# Mutating a nanobody against ribosomal protein bL25

The target is the large ribosomal subunit protein bL25 (L25 domain-containing protein) from Actinomycetota.

Target sequence: MEERTLAAAKGRSTGSRESRRLVRAGRVPAIVYGGGEESVLLTVDSQEFERFMRTTPPGERVVSLRFDDGTAMTVTTHQVDRHPFRDYVRHVDFLRTSVS

Starting nanobody, numbered sequentially along the chain: QVQLQQSGGGLVQAGGSLRLSCAASGRTFSRYAMGWFRQAPGKEREFVGGIAWVGGGTTYADSVRGRFTISRDDAKATVYLQMNSLKPEDTAVYYCATVKSLYEALMGEGADIWGQGTQVTVSS

Backbone model:
Amino acid sequence: MEERTLAAAKGRSTGSRESRRLVRAGRVPAIVYGGGEESVLLTVDSQEFERFMRTTPPGERVVSLRFDDGTAMTVTTHQVDRHPFRDYVRHVDFLRTSVS
Amino acid sequence: QVQLQQSGGGLVQAGGSLRLSCAASGRTFSRYAMGWFRQAPGKEREFVGGIAWVGGGTTYADSVRGRFTISRDDAKATVYLQMNSLKPEDTAVYYCATVKSLYEALMGEGADIWGQGTQVTVSS
Repeated sequence: MEERTLAAAKGRSTGSRESRRLVRAGRVPAIVYGGGEESVLLTVDSQEFERFMRTTPPGERVVSLRFDDGTAMTVTTHQVDRHPFRDYVRHVDFLRTSVS
Repeated sequence: QVQLQQSGGGLVQAGGSLRLSCAASGRTFSRYAMGWFRQAPGKEREFVGGIAWVGGGTTYADSVRGRFTISRDDAKATVYLQMNSLKPEDTAVYYCATVKSLYEALMGEGADIWGQGTQVTVSS
């Protein structure tokens, strides 16, 4: 079985203007929560996230978010928000999973 | 249809604590998250914190991080906001609302059903 991994960068402050800026720069703004830990704001590359979605069966999508400090978290997609008229993801909620 | 009934609130001295409740009536919330918002006089409504119904993950605005805690009681379909170390700046009407995602709630969007609001006043 092939391990699924997305490179992630830990996030910045929130806001509609910041989120639109990130999307224009080819990043998907996201939040990770659950697992009994504080939430983490982050981004992933838009093309990599779309490839993950395209190549992973619908339903439960599990992926390892890998950060540049060498740490990782295993998450599932909880809510994926797409632009209603354009073909891109505006933001993602990830849920931590305690099982790899 | 889901309805939200808020309780708690009132007047408290700075440094004090209060717990707000938000009870949902209706079917299960397995697909919803719950957000807490507040609005001070003359200011825009702002996100305070939220909890995902599935998995119980929480997130908080920076202004309340470390002081406020959100929890839930699934048997009662109730979400709580425990507010500690209250400051006069926390004075506001507090609202709970259902939201589709915590990211949208952080953006001030995505709230669907709102509670009636609860006044919290923190005196110095």

All structures and binding outcomes here are computed predictions, not measurements.

## Gly55Glu

Binder Gly55, in CDR2, only grazes target Gly34, Gly35 and Leu95. In the Gly55Glu variant, predicted recognition of the target is better, and this design becomes the baseline. The glutamate merely brushes Gly34, but binder Gly56 gains a backbone hydrogen bond to that residue, so the benefit may lie in loop shape.

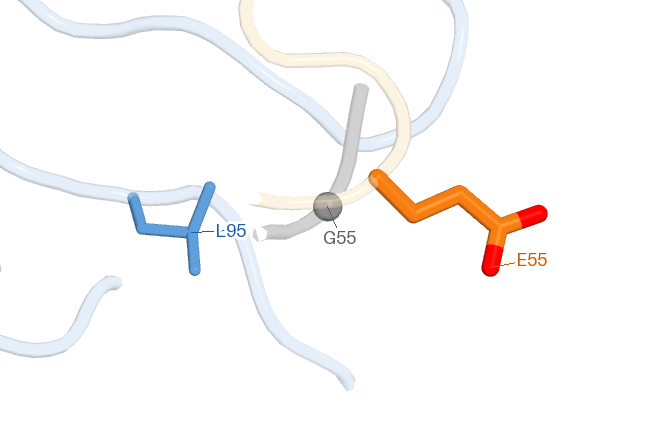
Gly55Glu, with the old residue in gray, the new side chain in orange and target Leu95 in blue. Dashes in these pictures mark polar contacts in a single prediction; the text counts only contacts that most of the models share.

## Gly57Ala

Further along CDR2, Gly57 lightly contacts target Tyr33 and Gly34. When Gly57Ala enters the baseline, predicted binding weakens. Alanine packs against Tyr33 and binder Glu55 hydrogen-bonds to the backbone of target Gly35, but the Gly56 bond disappears, apparently a poor trade in this setting.

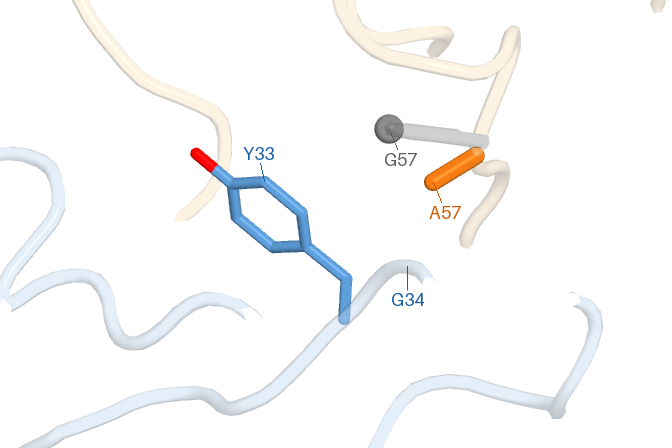
Gly57Ala beside target Tyr33 and Gly34.

## Ser101Ala

Ser101, in CDR3, rests against target Gln79. Changing it to alanine is predicted to make the nanobody bind far worse. No reliable pose emerges, so a need for a polar group here is only an inference.

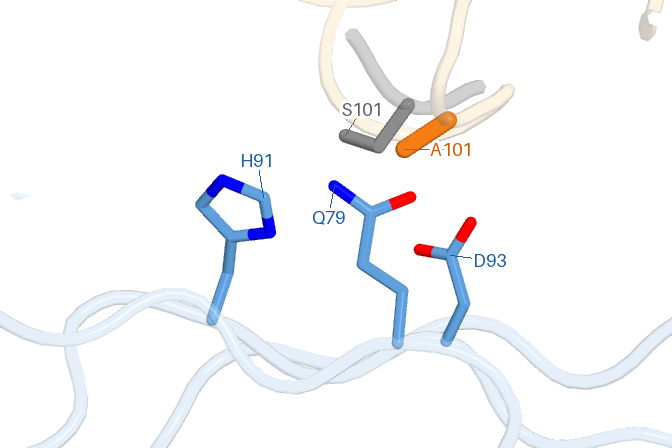
Ser101Ala with target Gln79, His91 and Asp93.

## Tyr103Ser

Tyr103 of CDR3 hydrogen-bonds to target Ser19 and lies against Pro29, Ala30, Ile31, Leu41 and His91. With serine here, the modelled interaction is disfavoured. Serine keeps the His91 contact and bonds to target Asp93 and the Val92 backbone, but in this design that seems not to repay the lost ring packing.

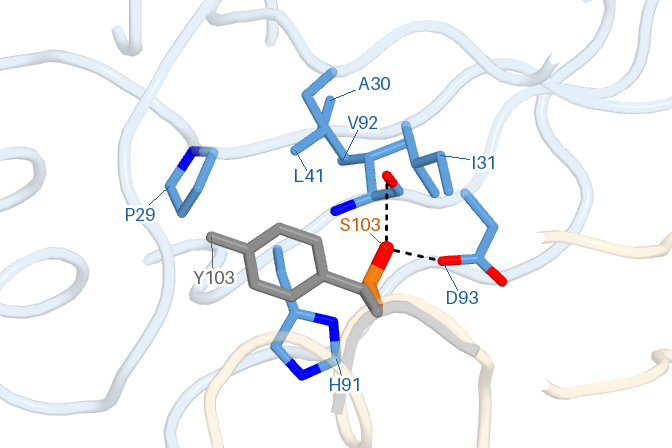
Tyr103Ser among target Pro29, Ile31, His91 and Asp93.

## Val54Phe

Val54 of CDR2 sits against target His78 and Leu95. For predicted binding, Val54Phe is a step backward. Phenylalanine finds no stable contact and binder Gly56 loses its backbone bond, suggesting that the ring cannot fit where valine does.

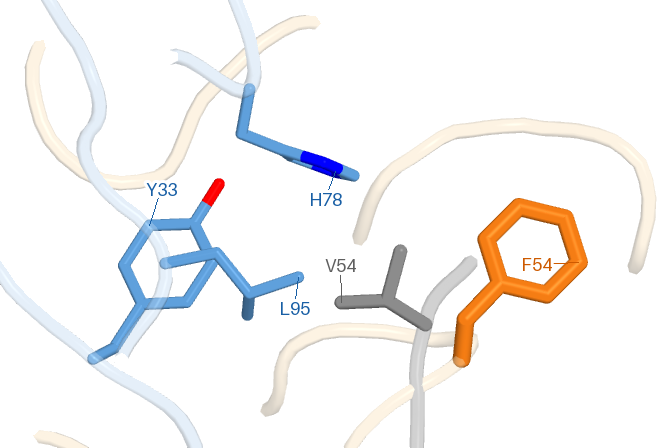
Val54Phe near target Tyr33, His78 and Leu95.

## Leu106Val

Leu106, in CDR3, leans on target Leu41. The Leu106Val variant is predicted to recognise the target better and becomes the baseline. Valine only skims target Ile31, while binder Tyr103 gains a backbone hydrogen bond to target Asp93. Perhaps the shorter side chain lets CDR3 settle against that strand.

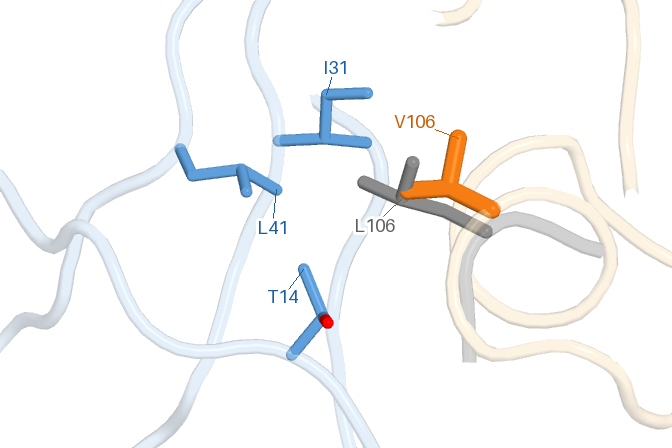
Leu106Val with target Thr14, Ile31 and Leu41.

## Trp53Asn + Ser101Thr

Trp53 of CDR2 hardly reaches target His78, and binder Ser101 contacts target Gln79. With asparagine and threonine in their places, computed binding improves, and both carry forward. Asn53 hydrogen-bonds to His78, while Thr101 retains a hydroxyl and extends its packing to target His91. Either could account for the gain.

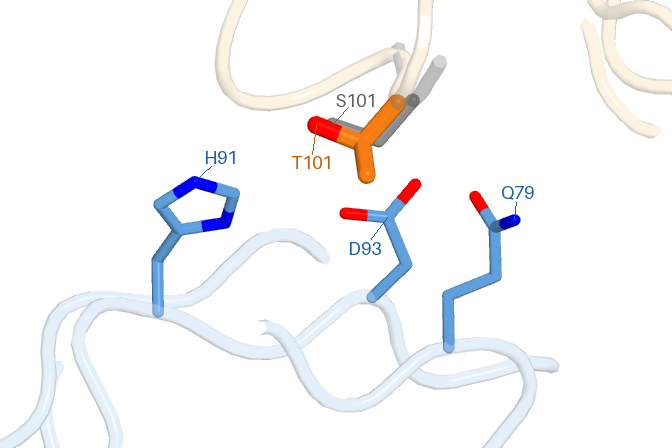
Ser101Thr with target Gln79, His91 and Asp93.

## Ala33Leu + Tyr103Ser

Binder Ala33, in CDR1, has no persistent contact, while Tyr103 covers the target patch around Pro29 and Ile31. Together, Ala33Leu and Tyr103Ser make a better predicted binder, which becomes the baseline.

Leu33 reaches target Gln79. Ser103 now hydrogen-bonds to target Arg12, His91 and the backbones of Pro29 and Ala30, keeping the backbone bond to Asp93. This network differs from the one serine made earlier, so its value probably depends on its surroundings, though its share cannot be separated from leucine's.

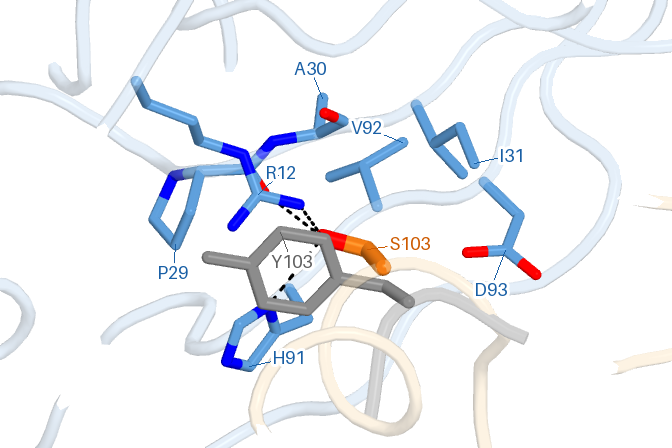
Tyr103Ser with target Arg12, Pro29, Ala30 and His91.

## Ser103Trp

Tryptophan replaces binder Ser103 at the centre of that polar network. The interaction is expected to be disfavoured. The indole packs broadly, including against target Ser19, but of the serine's hydrogen bonds only the backbone one to Asp93 survives. Binder Leu33, Val54 and Thr101 also lose contacts, as though the bulk displaces them.

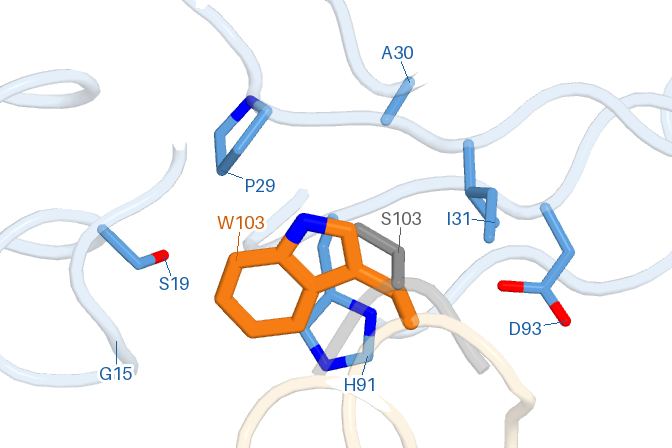
Ser103Trp among target Ser19, Pro29, Ile31 and His91.

## Ser103Tyr + Glu104Arg

Beside the hydrogen-bonded Ser103, binder Glu104 touches target His91 and forms a salt bridge with Arg90, though it also lies near the like-charged Asp81. In predicted binding, Ser103Tyr + Glu104Arg falls behind the baseline. Tyrosine recovers its old contacts at the expense of the serine network, and arginine brings positive charge close to Arg90. Both could hurt.

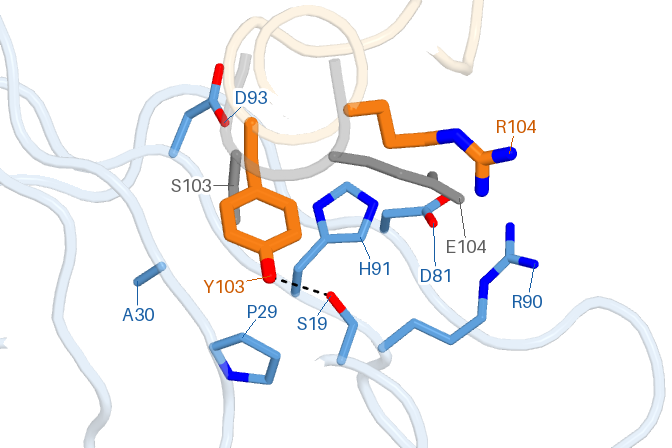
Ser103Tyr + Glu104Arg with target Ser19, Asp81, Arg90 and His91.

## Lys100Thr

Lys100 of CDR3 sits near another positive charge, target Arg90. In the Lys100Thr variant, predicted recognition is about the same, and the baseline keeps lysine. Threonine removes the charge and contacts target Asp81, suggesting that any repulsion costs little overall.

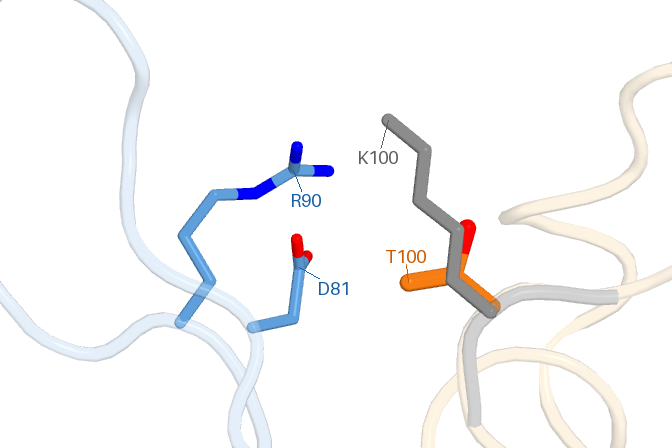
Lys100Thr near target Asp81 and Arg90.

## Asn53Gly + Leu102Ser

Binder Asn53 bonds to target His78; Leu102 of CDR3 lies against target Ile31 and Tyr33, its backbone bonded to Asp93. When they become glycine and serine, predicted binding is greatly weakened. The complex has no dependable pose. Losing the hydrogen bond, the hydrophobic packing or both may be responsible.

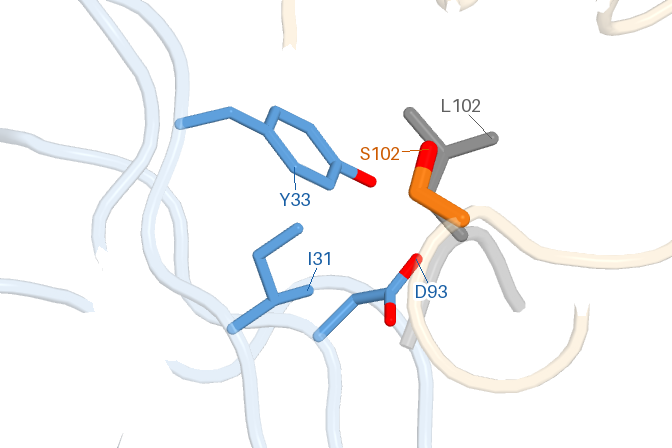
Leu102Ser with target Ile31, Tyr33 and Asp93.

## Asn53Trp + Ser103Tyr

This design restores the starting aromatics in place of Asn53, bonded to target His78, and Ser103, bonded to target Arg12 and His91 among others. The pair makes predicted binding far worse. Those bonds vanish, and binder Leu33, Thr101 and Leu102 each lose some packing. The interface now seems to suit the smaller polar residues, although neither reversal is isolated.

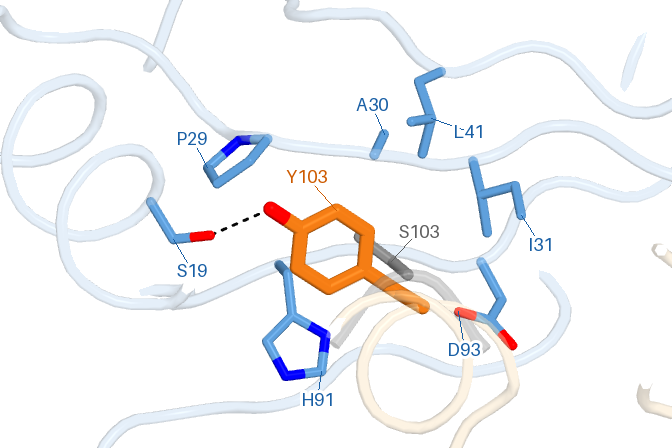
Ser103Tyr among target Ser19, Pro29, Ile31 and Leu41.

## Thr101Asn + Leu102Ile

Binder Thr101 contacts target Gln79, His91 and Asp93, and Leu102 meets target Ile31 and Tyr33. With asparagine and isoleucine substituted, the modelled interaction is essentially unaffected, and the baseline stands. Asn101 hydrogen-bonds to Asp93 and the Gln79 backbone, while Ile102 reproduces leucine's contacts. Keeping one position polar and the other hydrophobic probably explains the tolerance.

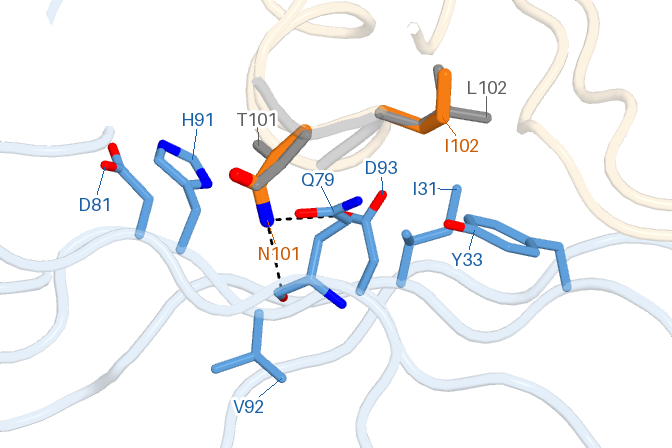
Thr101Asn + Leu102Ile with target Ile31, Tyr33, Gln79 and Asp93.

## Glu55Leu + Ser103Thr

Binder Glu55 just brushes target Gly34, whereas Ser103 holds its network around target Arg12 and His91. For predicted binding, Glu55Leu + Ser103Thr is neither a gain nor a loss, and it is not adopted. Leu55 remains peripheral. Thr103 bonds instead to target Asp93 and the backbones of Ile31 and Val92. New contacts from binder Met107 may help offset losses such as the Glu104 salt bridge.

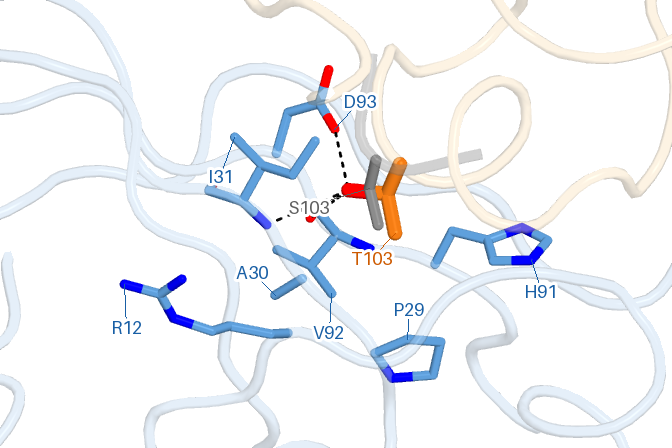
Ser103Thr with target Arg12, Ile31, Val92 and Asp93.

## Gly57Ala + Glu104His

Binder Gly57 grazes target Tyr33 and Gly34, while Glu104 pairs with target Arg90 close to Asp81. The variant with alanine and histidine is predicted to recognise the target better and becomes the baseline.

Ala57 makes the same trade as before, gaining Tyr33 packing as the CDR2 hydrogen bonds shift. His104 keeps the contact with target His91, shedding both the salt bridge and the repulsion from Asp81. Since alanine alone was unfavourable earlier, histidine may be the helpful partner, but the baseline has changed too.

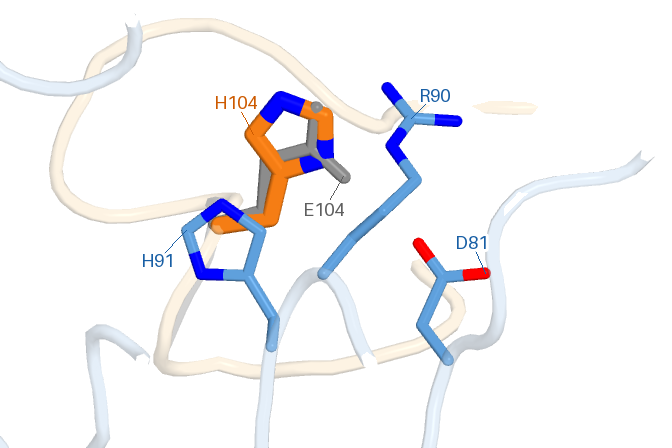
Glu104His with target Asp81, Arg90 and His91.

## Thr101Arg + His104Tyr

Binder Thr101 and His104 both touch target His91, with the threonine also against Gln79 and Asp93. Arginine and tyrosine at these positions make a far worse predicted binder. With no trustworthy pose to inspect, crowding by the larger side chains is only a plausible guess.

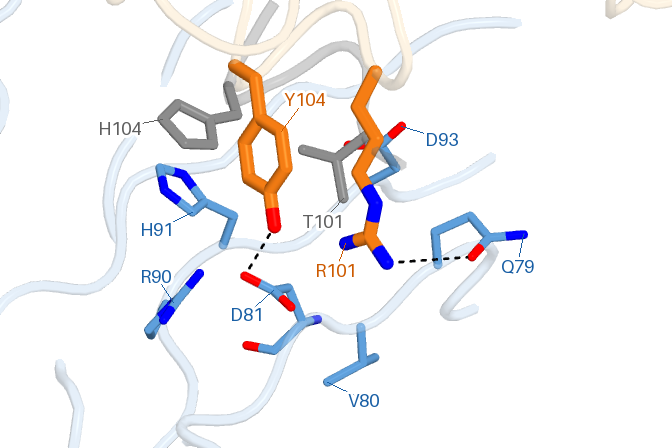
Thr101Arg + His104Tyr near target Gln79, Arg90, His91 and Asp93.

## Ser103Thr

Binder Ser103, still bonded to target Arg12, Pro29, Ala30, His91 and Asp93, now changes to threonine alone. The modelled interaction is strongly disfavoured. Threonine again shifts its bonding toward target Ile31 and Val92, and binder Thr101 loses its His91 contact. The extra methyl may redirect the hydroxyl, but the contacts do not explain why a similar shift was tolerated alongside Glu55Leu in the earlier baseline.

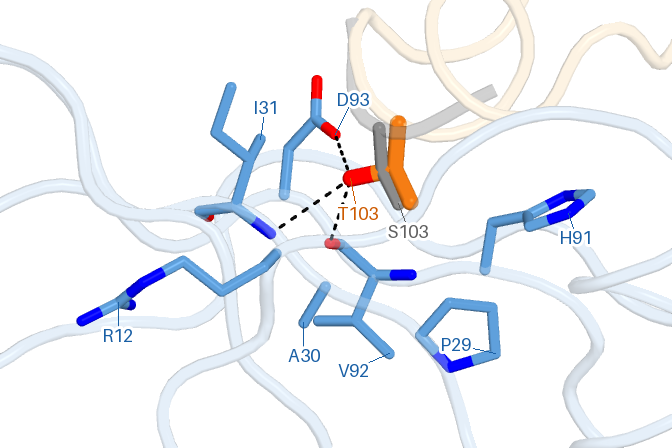
Ser103Thr among target Arg12, Pro29, Ile31 and His91.

## The resulting nanobody

The best design is Ala33Leu + Trp53Asn + Gly55Glu + Gly57Ala + Ser101Thr + Tyr103Ser + Glu104His + Leu106Val. Its predicted binding is far better than the starting nanobody's, and its interface is modelled with confidence.

Final sequence: QVQLQQSGGGLVQAGGSLRLSCAASGRTFSRYLMGWFRQAPGKEREFVGGIANVEGATTYADSVRGRFTISRDDAKATVYLQMNSLKPEDTAVYYCATVKTLSHAVMGEGADIWGQGTQVTVSS

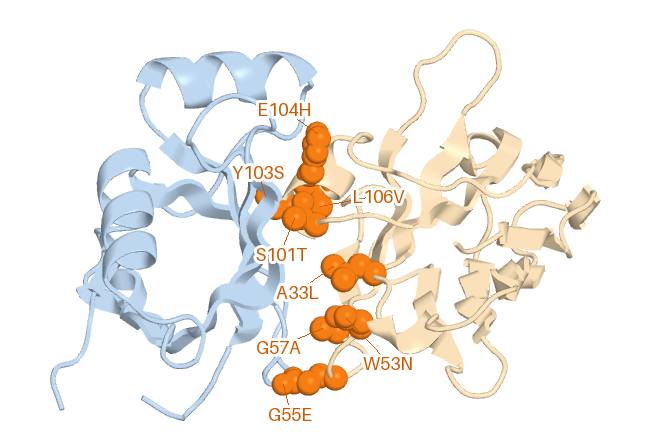
The whole final complex, with the target pale blue, the binder pale orange and the mutated side chains as orange spheres.

## What this target wants from a binder

The predictions favour a CDR3 fitted closely to the target strands carrying Pro29 to Tyr33 and His91 to Asp93. Binder position 101 suits a compact polar residue, and 102 a branched hydrophobe against target Tyr33. The backbones of 102 and 103 both bond to target Asp93. In the mature interface, serine is preferred at 103, although tyrosine does better early on. Histidine suits the mixed charges around 104, and valine beats leucine at 106.

In CDR2, the favoured arrangement has Asn53 bonding to target His78, Val54 against His78 and Leu95, Ala57 on target Tyr33, and glutamate rather than glycine at 55. CDR1 adds Leu33 against target Gln79. Several of these residues arrive in pairs, so their individual worth is uncertain.

The predictions argue against alanine at 101, phenylalanine at 54, and enlarging 103 once its polar network has formed. They also disfavour enlarging 101 and 104 together, or trimming 53 and 102 together. A mutation that fails alone can still belong in a better design once other positions have changed.